A binder at this site has to cover nonpolar side chains, accommodate the acidic groups scattered around them, and satisfy the backbone of a strand that lies beside a helical surface. The target is a DUF5817 domain-containing protein from a Thermoplasmatota archaeon, possibly a single domain of it, and the binder is a nanobody. All structures and all gains and losses in binding here come from computation, not experiment.

Target sequence: MKQHKKYAVIVCNTCKQPKITETKQKTTKCMRCGKTLQLSKTSFVYETNTLSEAQQVIGQINASKDDHLDEFKTFLKKSR

Starting nanobody: QVQLQESGGGLVQAGGSLRLSCAASGRTSILLVMGWFRQAPGKEREFVATVPLIGGRPVYADFVKGRFTLSRDNAKNMVYLQMNSLKPEDTAVYYCGASITGTDPSNPERFAYWGQGTQVTVSS

Co-folded model of the target and the binder:
């Protein structure tokens, strides 16, 4: 169910920035590009009950940004 | 690219133990979860145990019931599966898997990288 983890890490499909959101929300706003993201239509990279874990994931994605994002996009296509 | 190499499989009698190892190499910084799945002939690949690479506790399939312990060594990009009290029904090819996501970690479809598998055979 969508509420078994408190936090998710998502990637904005416009500006490609990773961000943390609370999973109880229906939408969240990308503060870099201003786009409003609907959680039901956004792929989650990570889920956790621990904010510090989500922050560590953000740091890891940012350190390998293009590599991780390219693989994530490829993975989503194969998962169809 | 990420490469996964399993080791430690073999033949063991019921009640025995084995320790499986999986080494990750290549672009390992993109990995968020690693773990083990298994596949017996004629069956689908089955979740055994996975662990987040950024802190967190392993998750185990119900059939493990404390018999297996998953651990990791992040400095070496290794995960290990200690299998104790082995039963003939544990016989399968065990695959190391790695995921660039940390959602639904018991679902093999979430795992982008797989090793070649290592055979575990438990005789009665």
């Amino acid at each position: 169910m969508k509420q078994h983890k408190k936090y998710a890490v998502i990637v904005c499909n416009t500006c490609k920035q990773p961000k943390i959101t609370e999973t109880k929300q229906k939408t969240t706003k990308c503060m870099r590009c201003g786009k409003t993201l609907q959680l039901s239509k956004t792929s989650f990279v990570y889920e956790t009950n621990t904010l510090s874990e989500a922050q560590q994931v953000i740091g890891q994605i940012n350190a390998s940004k293009d590599d991780h994002l390219d693989e994530f996009k490829t993975f989503l296509k194969k998962s169809r | 690219q990420v490469q996964l190499q399993e080791s430690g499989g073999g033949l063991v009698q019921a009640g025995g133990s084995l320790r499986l190892s999986c080494a990750a190499s290549g672009r390992t910084s993109i990995l968020l979860v690693m773990g083990w799945f298994r596949q017996a002939p004629g069956k689908e690949r089955e979740f055994v145990a996975t662990v987040p690479l950024i802190g967190g506790r392993p998750v185990y399939a119900d059939f493990v019931k404390g018999r297996f312990t998953l651990s990791r060594d992040n400095a070496k990009n290794m995960v290990y599966l200690q299998m104790n009290s082995l039963k003939p029904e544990d016989t399968a090819v065990y695959y190391c898997g790695a995921s660039i996501t940390g959602t639904d970690p018991s679902n093999p479809e979430r795992f982008a990288y797989w090793g070649q598998g290592t055979q575990v055979t438990v005789s009665s």

Numbering runs sequentially along each chain and follows no antibody scheme. In the starting model, the binder's CDR1 forms salt bridges from Arg27 to target Asp67 and Glu71, and backbone hydrogen bonds to target Gln60. CDR2 rests Ile54 on target Gln56 and Val57. CDR3 reaches from the target strand at Val45 to Glu47 across to the helical Phe72 and Phe75. Each candidate is compared with the baseline, the best design up to that point.

The first candidate, P52G+G102Y, is strongly disfavored by the calculation. In the baseline, Pro52 of CDR2 only grazes target Tyr46 and Glu53, while Gly102 of CDR3 pairs its backbone with that of target Val45 and Glu47. The variant has no reliable modelled pose. A tyrosine may obstruct the pairing and a glycine may loosen CDR2, but the two effects cannot be separated.

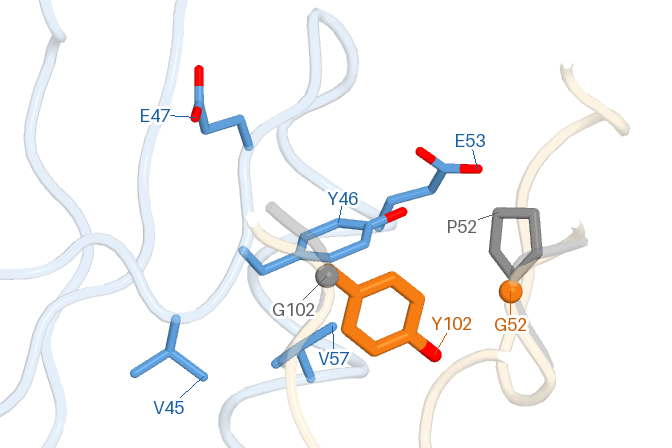
G102Y and P52G near target Val45, Tyr46, Glu47 and Glu53, with old side chains gray, new ones orange and target residues blue. Only one of the repeated predictions is pictured each time, with dashes for its possible hydrogen bonds; the text follows the consensus of the predictions, so the two can differ.

P52T+I54Y, both in CDR2, underperforms in silico. The binder gives up the rigid proline and exchanges the isoleucine lying against target Gln56 and Val57 for a larger, more polar ring. The complex cannot be placed with confidence, so crowding at position 54 is only a possibility.

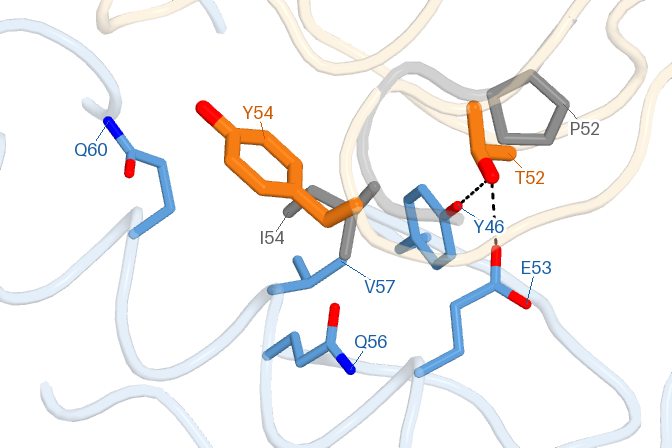
I54Y and P52T beside target Tyr46, Glu53, Gln56 and Val57.

With G55N, also in CDR2, predicted affinity rises. Binder Gly55 hardly reaches target Glu53, whereas Asn55 lies against it and makes a hydrogen bond. A short amide can donate to a carboxylate, which plausibly accounts for the gain. G55N enters the baseline.

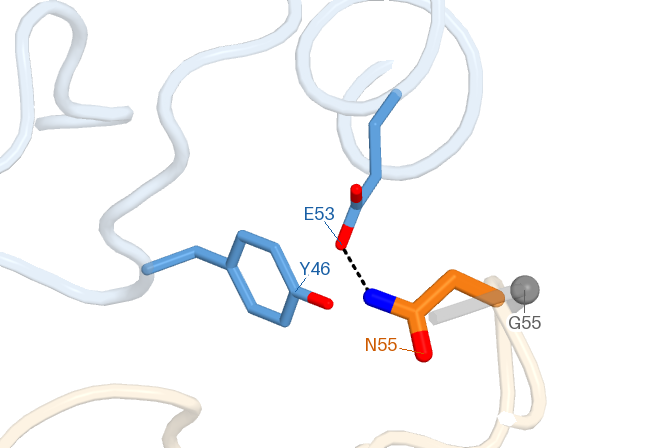
G55N with target Tyr46 and Glu53.

G102M is far inferior by the score. In the current baseline, binder Gly102 makes a backbone hydrogen bond with target Val45, and with methionine no dependable pose emerges. This replacement is made alone, suggesting that the close approach to the strand needs glycine's small size or backbone freedom. The earlier candidate containing Tyr102 fits that reading.

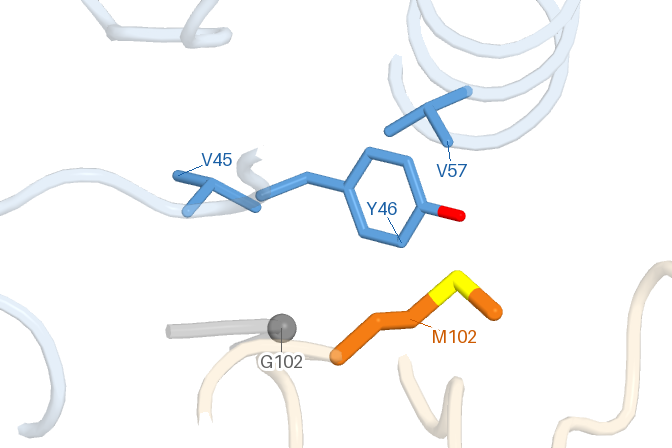
G102M near target Val45, Tyr46 and Val57.

The calculation favors L32F, in CDR1. Binder Leu32 touches target Tyr46 and Val57. Phenylalanine keeps those partners and extends to target Val45, Gln60, Ile61 and His68. The broader nonpolar ring appears to fill space between strand and helices that leucine leaves open. The baseline now carries L32F+G55N.

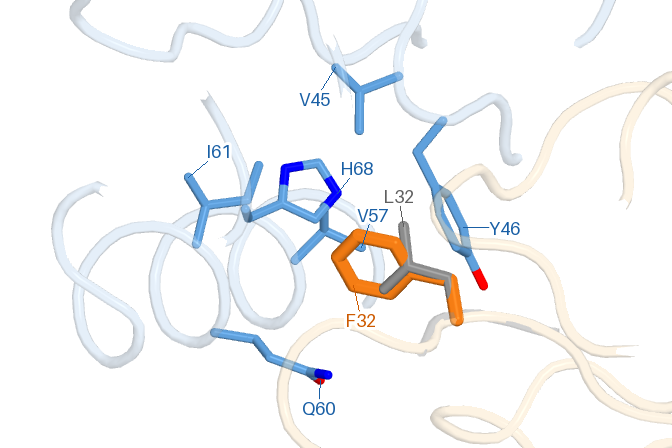
L32F among target Val45, Tyr46, Val57, Gln60, Ile61 and His68.

P52N leaves predicted affinity about level. Where proline makes only glancing contact, binder Asn52 presses against target Tyr46 and hydrogen-bonds to it, and binder Ile54 also reaches that ring. However, the backbone bonds from binder Leu31 to target Gln60 and from binder Gly102 to target Glu47 disappear, as does the contact of binder Phe32 with target Ile61. Gains and losses seem to cancel, and the replacement is not kept.

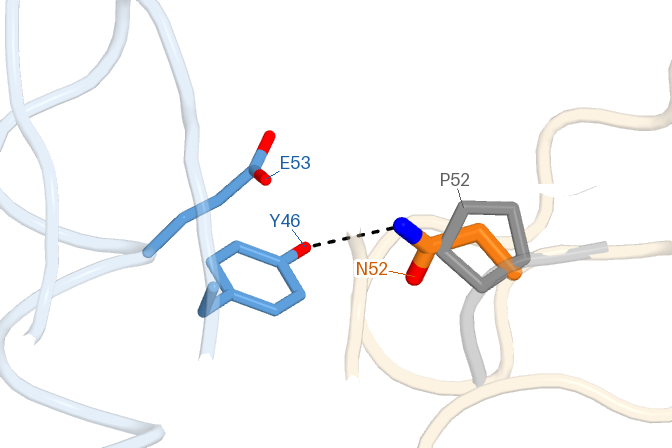
P52N with target Tyr46 and Glu53.

Predicted affinity falls steeply with F32H. Binder Phe32 sits among target side chains that include Val45, Val57 and Ile61, and the histidine variant yields no trustworthy pose. Histidine is aromatic but smaller, with nitrogens that need polar partners, so this largely greasy recess probably asks for more than a flat ring.

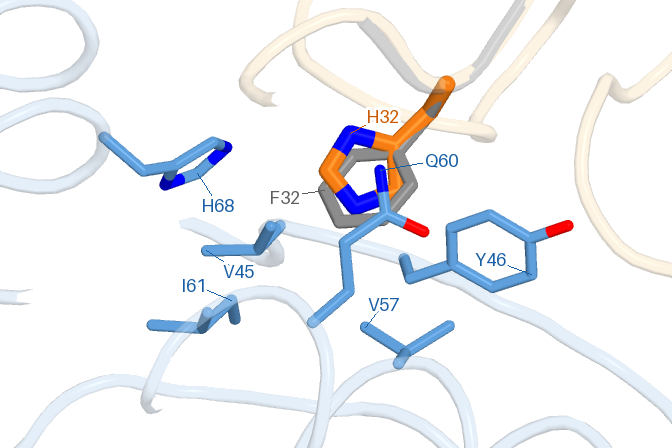
F32H laid onto the earlier design's pose, among target Val45, Tyr46, Val57 and Ile61.

N55V underperforms in silico by a wide margin. Valine cannot supply the hydrogen bond that binder Asn55 gives target Glu53, and its branched side chain may strain a loop position that began as glycine. Both explanations are inferences, since the variant's placement is uncertain.

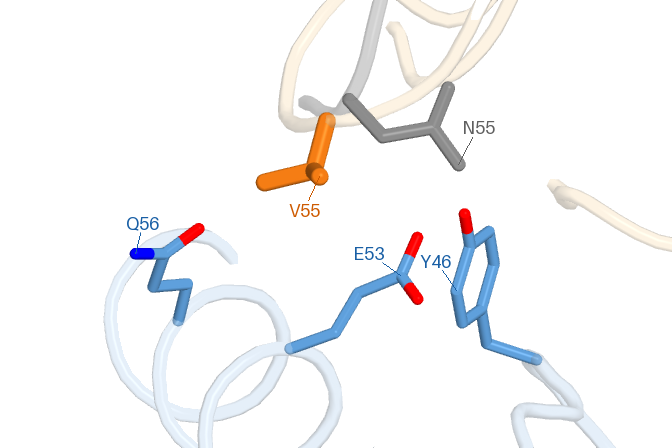
N55V near target Tyr46, Glu53 and Gln56.

L31I, in CDR1, is about even with the baseline by the score. Either residue bonds to target Gln60 through its backbone, which may be why the side chain matters little in this exchange. Binder Ile100 loses its contact with target Phe75 at no evident cost. Leu31 stays in the binder.

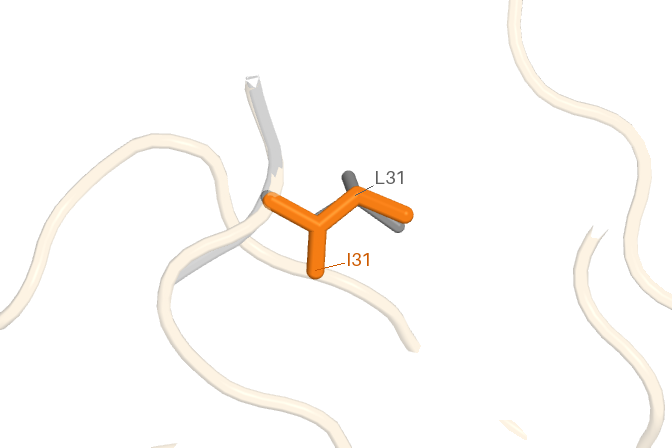
L31I, with no target residue close enough to be drawn.

The calculation strongly disfavors I54F. Binder Ile54 lies on target Gln56 and Val57; the ring keeps Val57 but trades Gln56 for target Tyr46 and Gln60. Meanwhile, the backbone bond from binder Leu31 to that same Gln60 is lost. Extra bulk in CDR2 may therefore disturb a neighboring CDR1 anchor, even while making new contacts of its own.

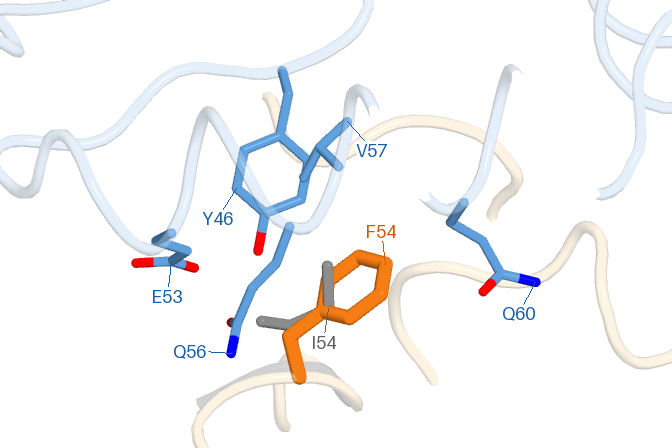
I54F beside target Tyr46, Gln56, Val57 and Gln60.

For I54V+G102M, predicted affinity falls sharply. Valine shortens the side chain facing target Gln56 and Val57, and methionine replaces the glycine paired with target Val45 and Glu47. No convincing pose results. G102M was already heavily disfavored alone, so this says little about valine at binder position 54.

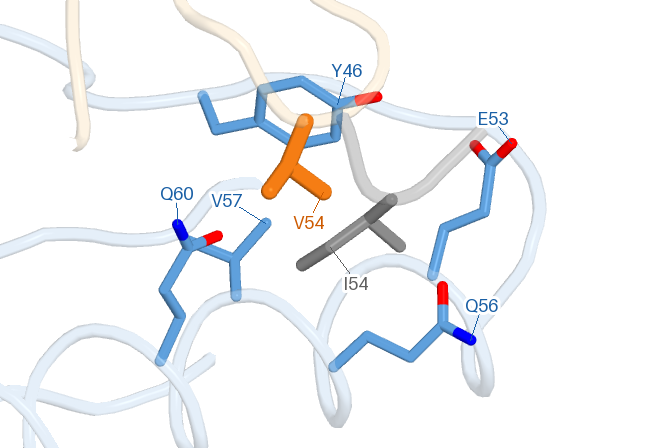
I54V near target Tyr46, Gln56, Val57 and Gln60.

P52R+R57S outperforms the baseline in silico. In place of proline's marginal contact, binder Arg52 forms a salt bridge with target Glu53, lies against and hydrogen-bonds to target Tyr46, and bonds to the backbone of target Glu47. These links apparently outweigh the nearby positive charge of target Lys5 and the loss of binder Asn55's packing against Glu53. Binder position 57 has no lasting target contact before or after. The contacts point to Arg52, but neither replacement is tested alone, and both join the baseline.

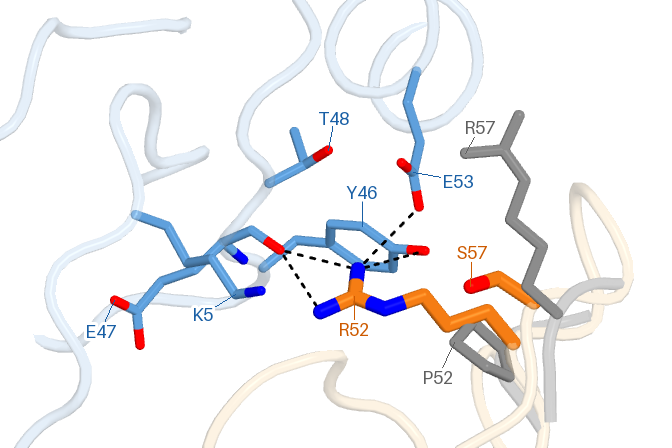
P52R and R57S with target Lys5, Tyr46, Glu47 and Glu53.

Y113R, in CDR3, is neither favored nor disfavored by the calculation. Binder Tyr113 hydrogen-bonds to target Glu71, while arginine loses that bond and sits near the like charge of target Lys78. The contacts do not explain why this costs so little. The tyrosine is retained.

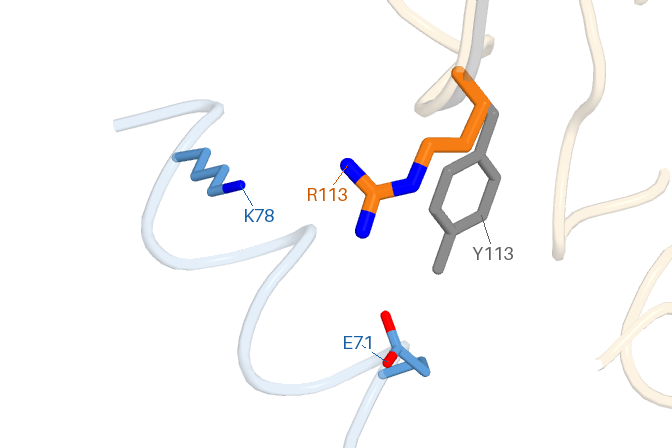
Y113R with target Glu71 and Lys78.

By the score, T103S+Y113F is far inferior. Binder Thr103 nestles against target Phe44, Tyr46 and Glu47, but the variant shifts its pose and Ser103 meets target Ser64 instead. Binder Phe113 has no hydroxyl for target Glu71 and makes no persistent contact. Binder Thr101 also leaves target Phe72 and Phe75, and binder Leu31 loses its bond to target Gln60. The tolerance of Y113R makes threonine's missing methyl group the likelier cause, though this is not isolated.

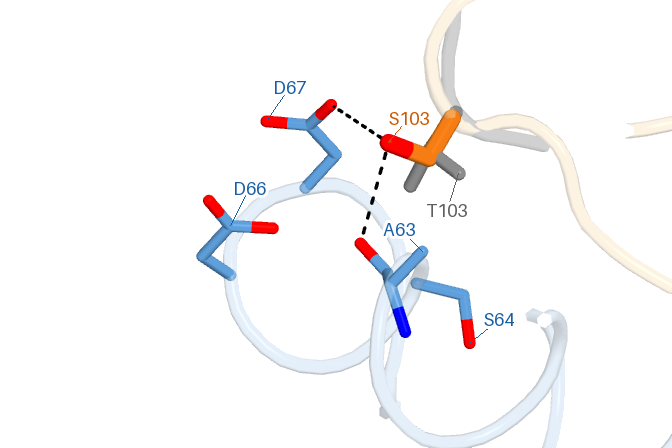
T103S with the old binder laid onto the new pose, near target Ala63, Ser64, Asp66 and Asp67.

N55Y brings a large fall in predicted affinity. The tyrosine touches target Glu53, but its hydrogen bond goes to target Ser52, and binder Arg27 loses its salt bridge with target Asp67. Taken with the glycine and valine results, this suggests that position 55 benefits from a compact donor that lines up with Glu53.

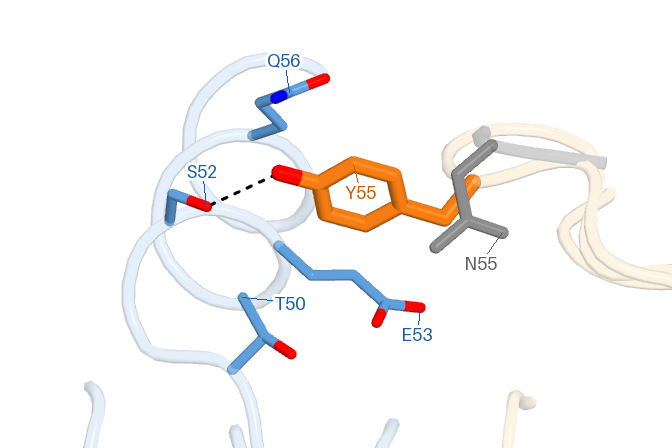
N55Y near target Thr50, Ser52, Glu53 and Gln56.

R52E is heavily disfavored by the calculation. It removes the arginine that links the binder to target Tyr46, Glu47 and Glu53, and no credible pose remains. Although glutamate might suit target Lys5, it cannot donate to a backbone carbonyl and would probably be repelled by Glu53.

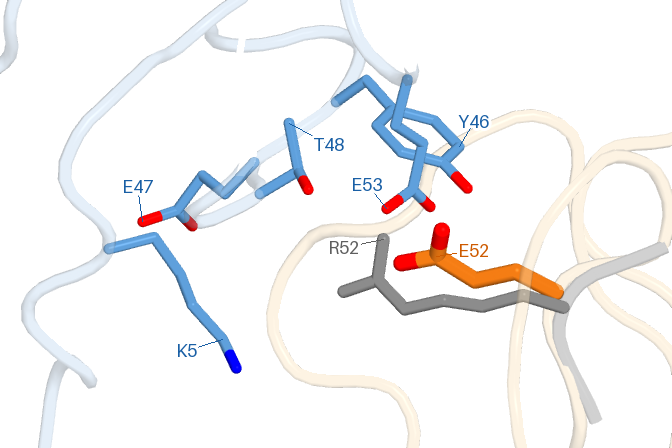
R52E laid onto the earlier design's pose, with target Lys5, Tyr46, Glu47 and Glu53.

F32Y+Y113Q greatly underperforms in silico. It adds a hydroxyl to the ring seated against target Val45, Val57 and Ile61, and replaces the tyrosine bonded to target Glu71. The model cannot place this variant reliably. A penalty for burying a polar group at binder position 32 would agree with F32H, but the glutamine may contribute too. The baseline is unchanged.

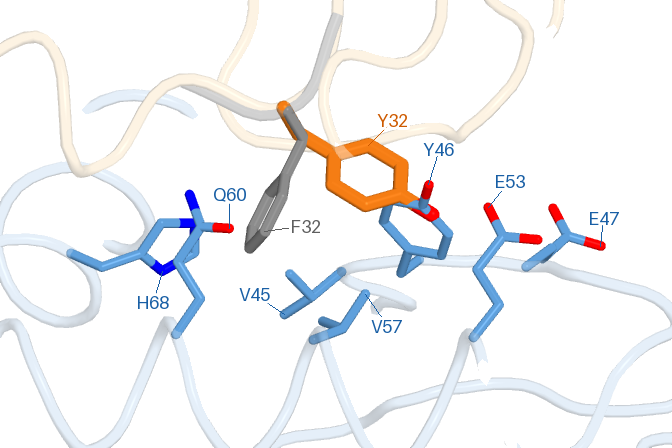
F32Y laid onto the earlier design's pose, among target Val45, Tyr46, Val57, Gln60 and His68.

The best design overall is L32F+P52R+G55N+R57S. It is far superior to the starting nanobody by the score, and its interface is predicted with confidence.

Final sequence: QVQLQESGGGLVQAGGSLRLSCAASGRTSILFVMGWFRQAPGKEREFVATVRLINGSPVYADFVKGRFTLSRDNAKNMVYLQMNSLKPEDTAVYYCGASITGTDPSNPERFAYWGQGTQVTVSS

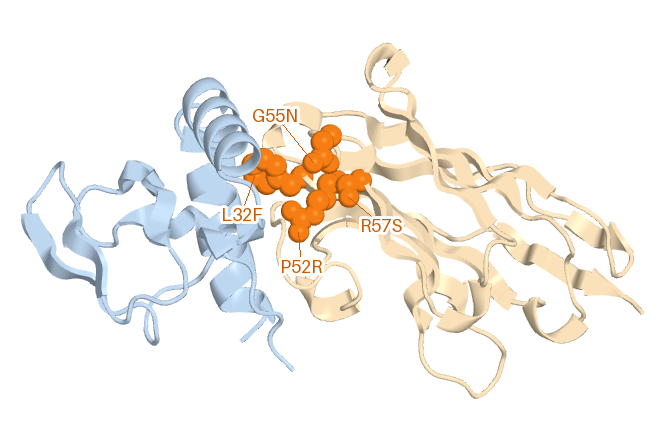
The whole final complex, with the target pale blue, the binder pale orange and the side chains that differ from the start as orange spheres.

For this target, the predictions favor a nonpolar aromatic ring at binder position 32, between the strand and the helices. Around target Glu53 they favor complementary polar groups: a short amide at binder position 55 and an arginine at 52, the latter introduced together with Ser57. They support keeping binder Gly102 for backbone pairing with the strand, Ile54 for aliphatic packing on the helix, and probably Thr103. The rest of the modelled interface rests on CDR1 backbone bonds to target Gln60, binder Arg27 and Ile30 near target Asp67, and binder Ile100 and Thr101 against target Phe72 and Phe75.

Binder positions 31 and 113 each accept a replacement without predicted gain or loss. The calculations argue against a polar ring at 32, a negative charge at 52, aromatic bulk at 54, valine or tyrosine at 55, and a large side chain at 102.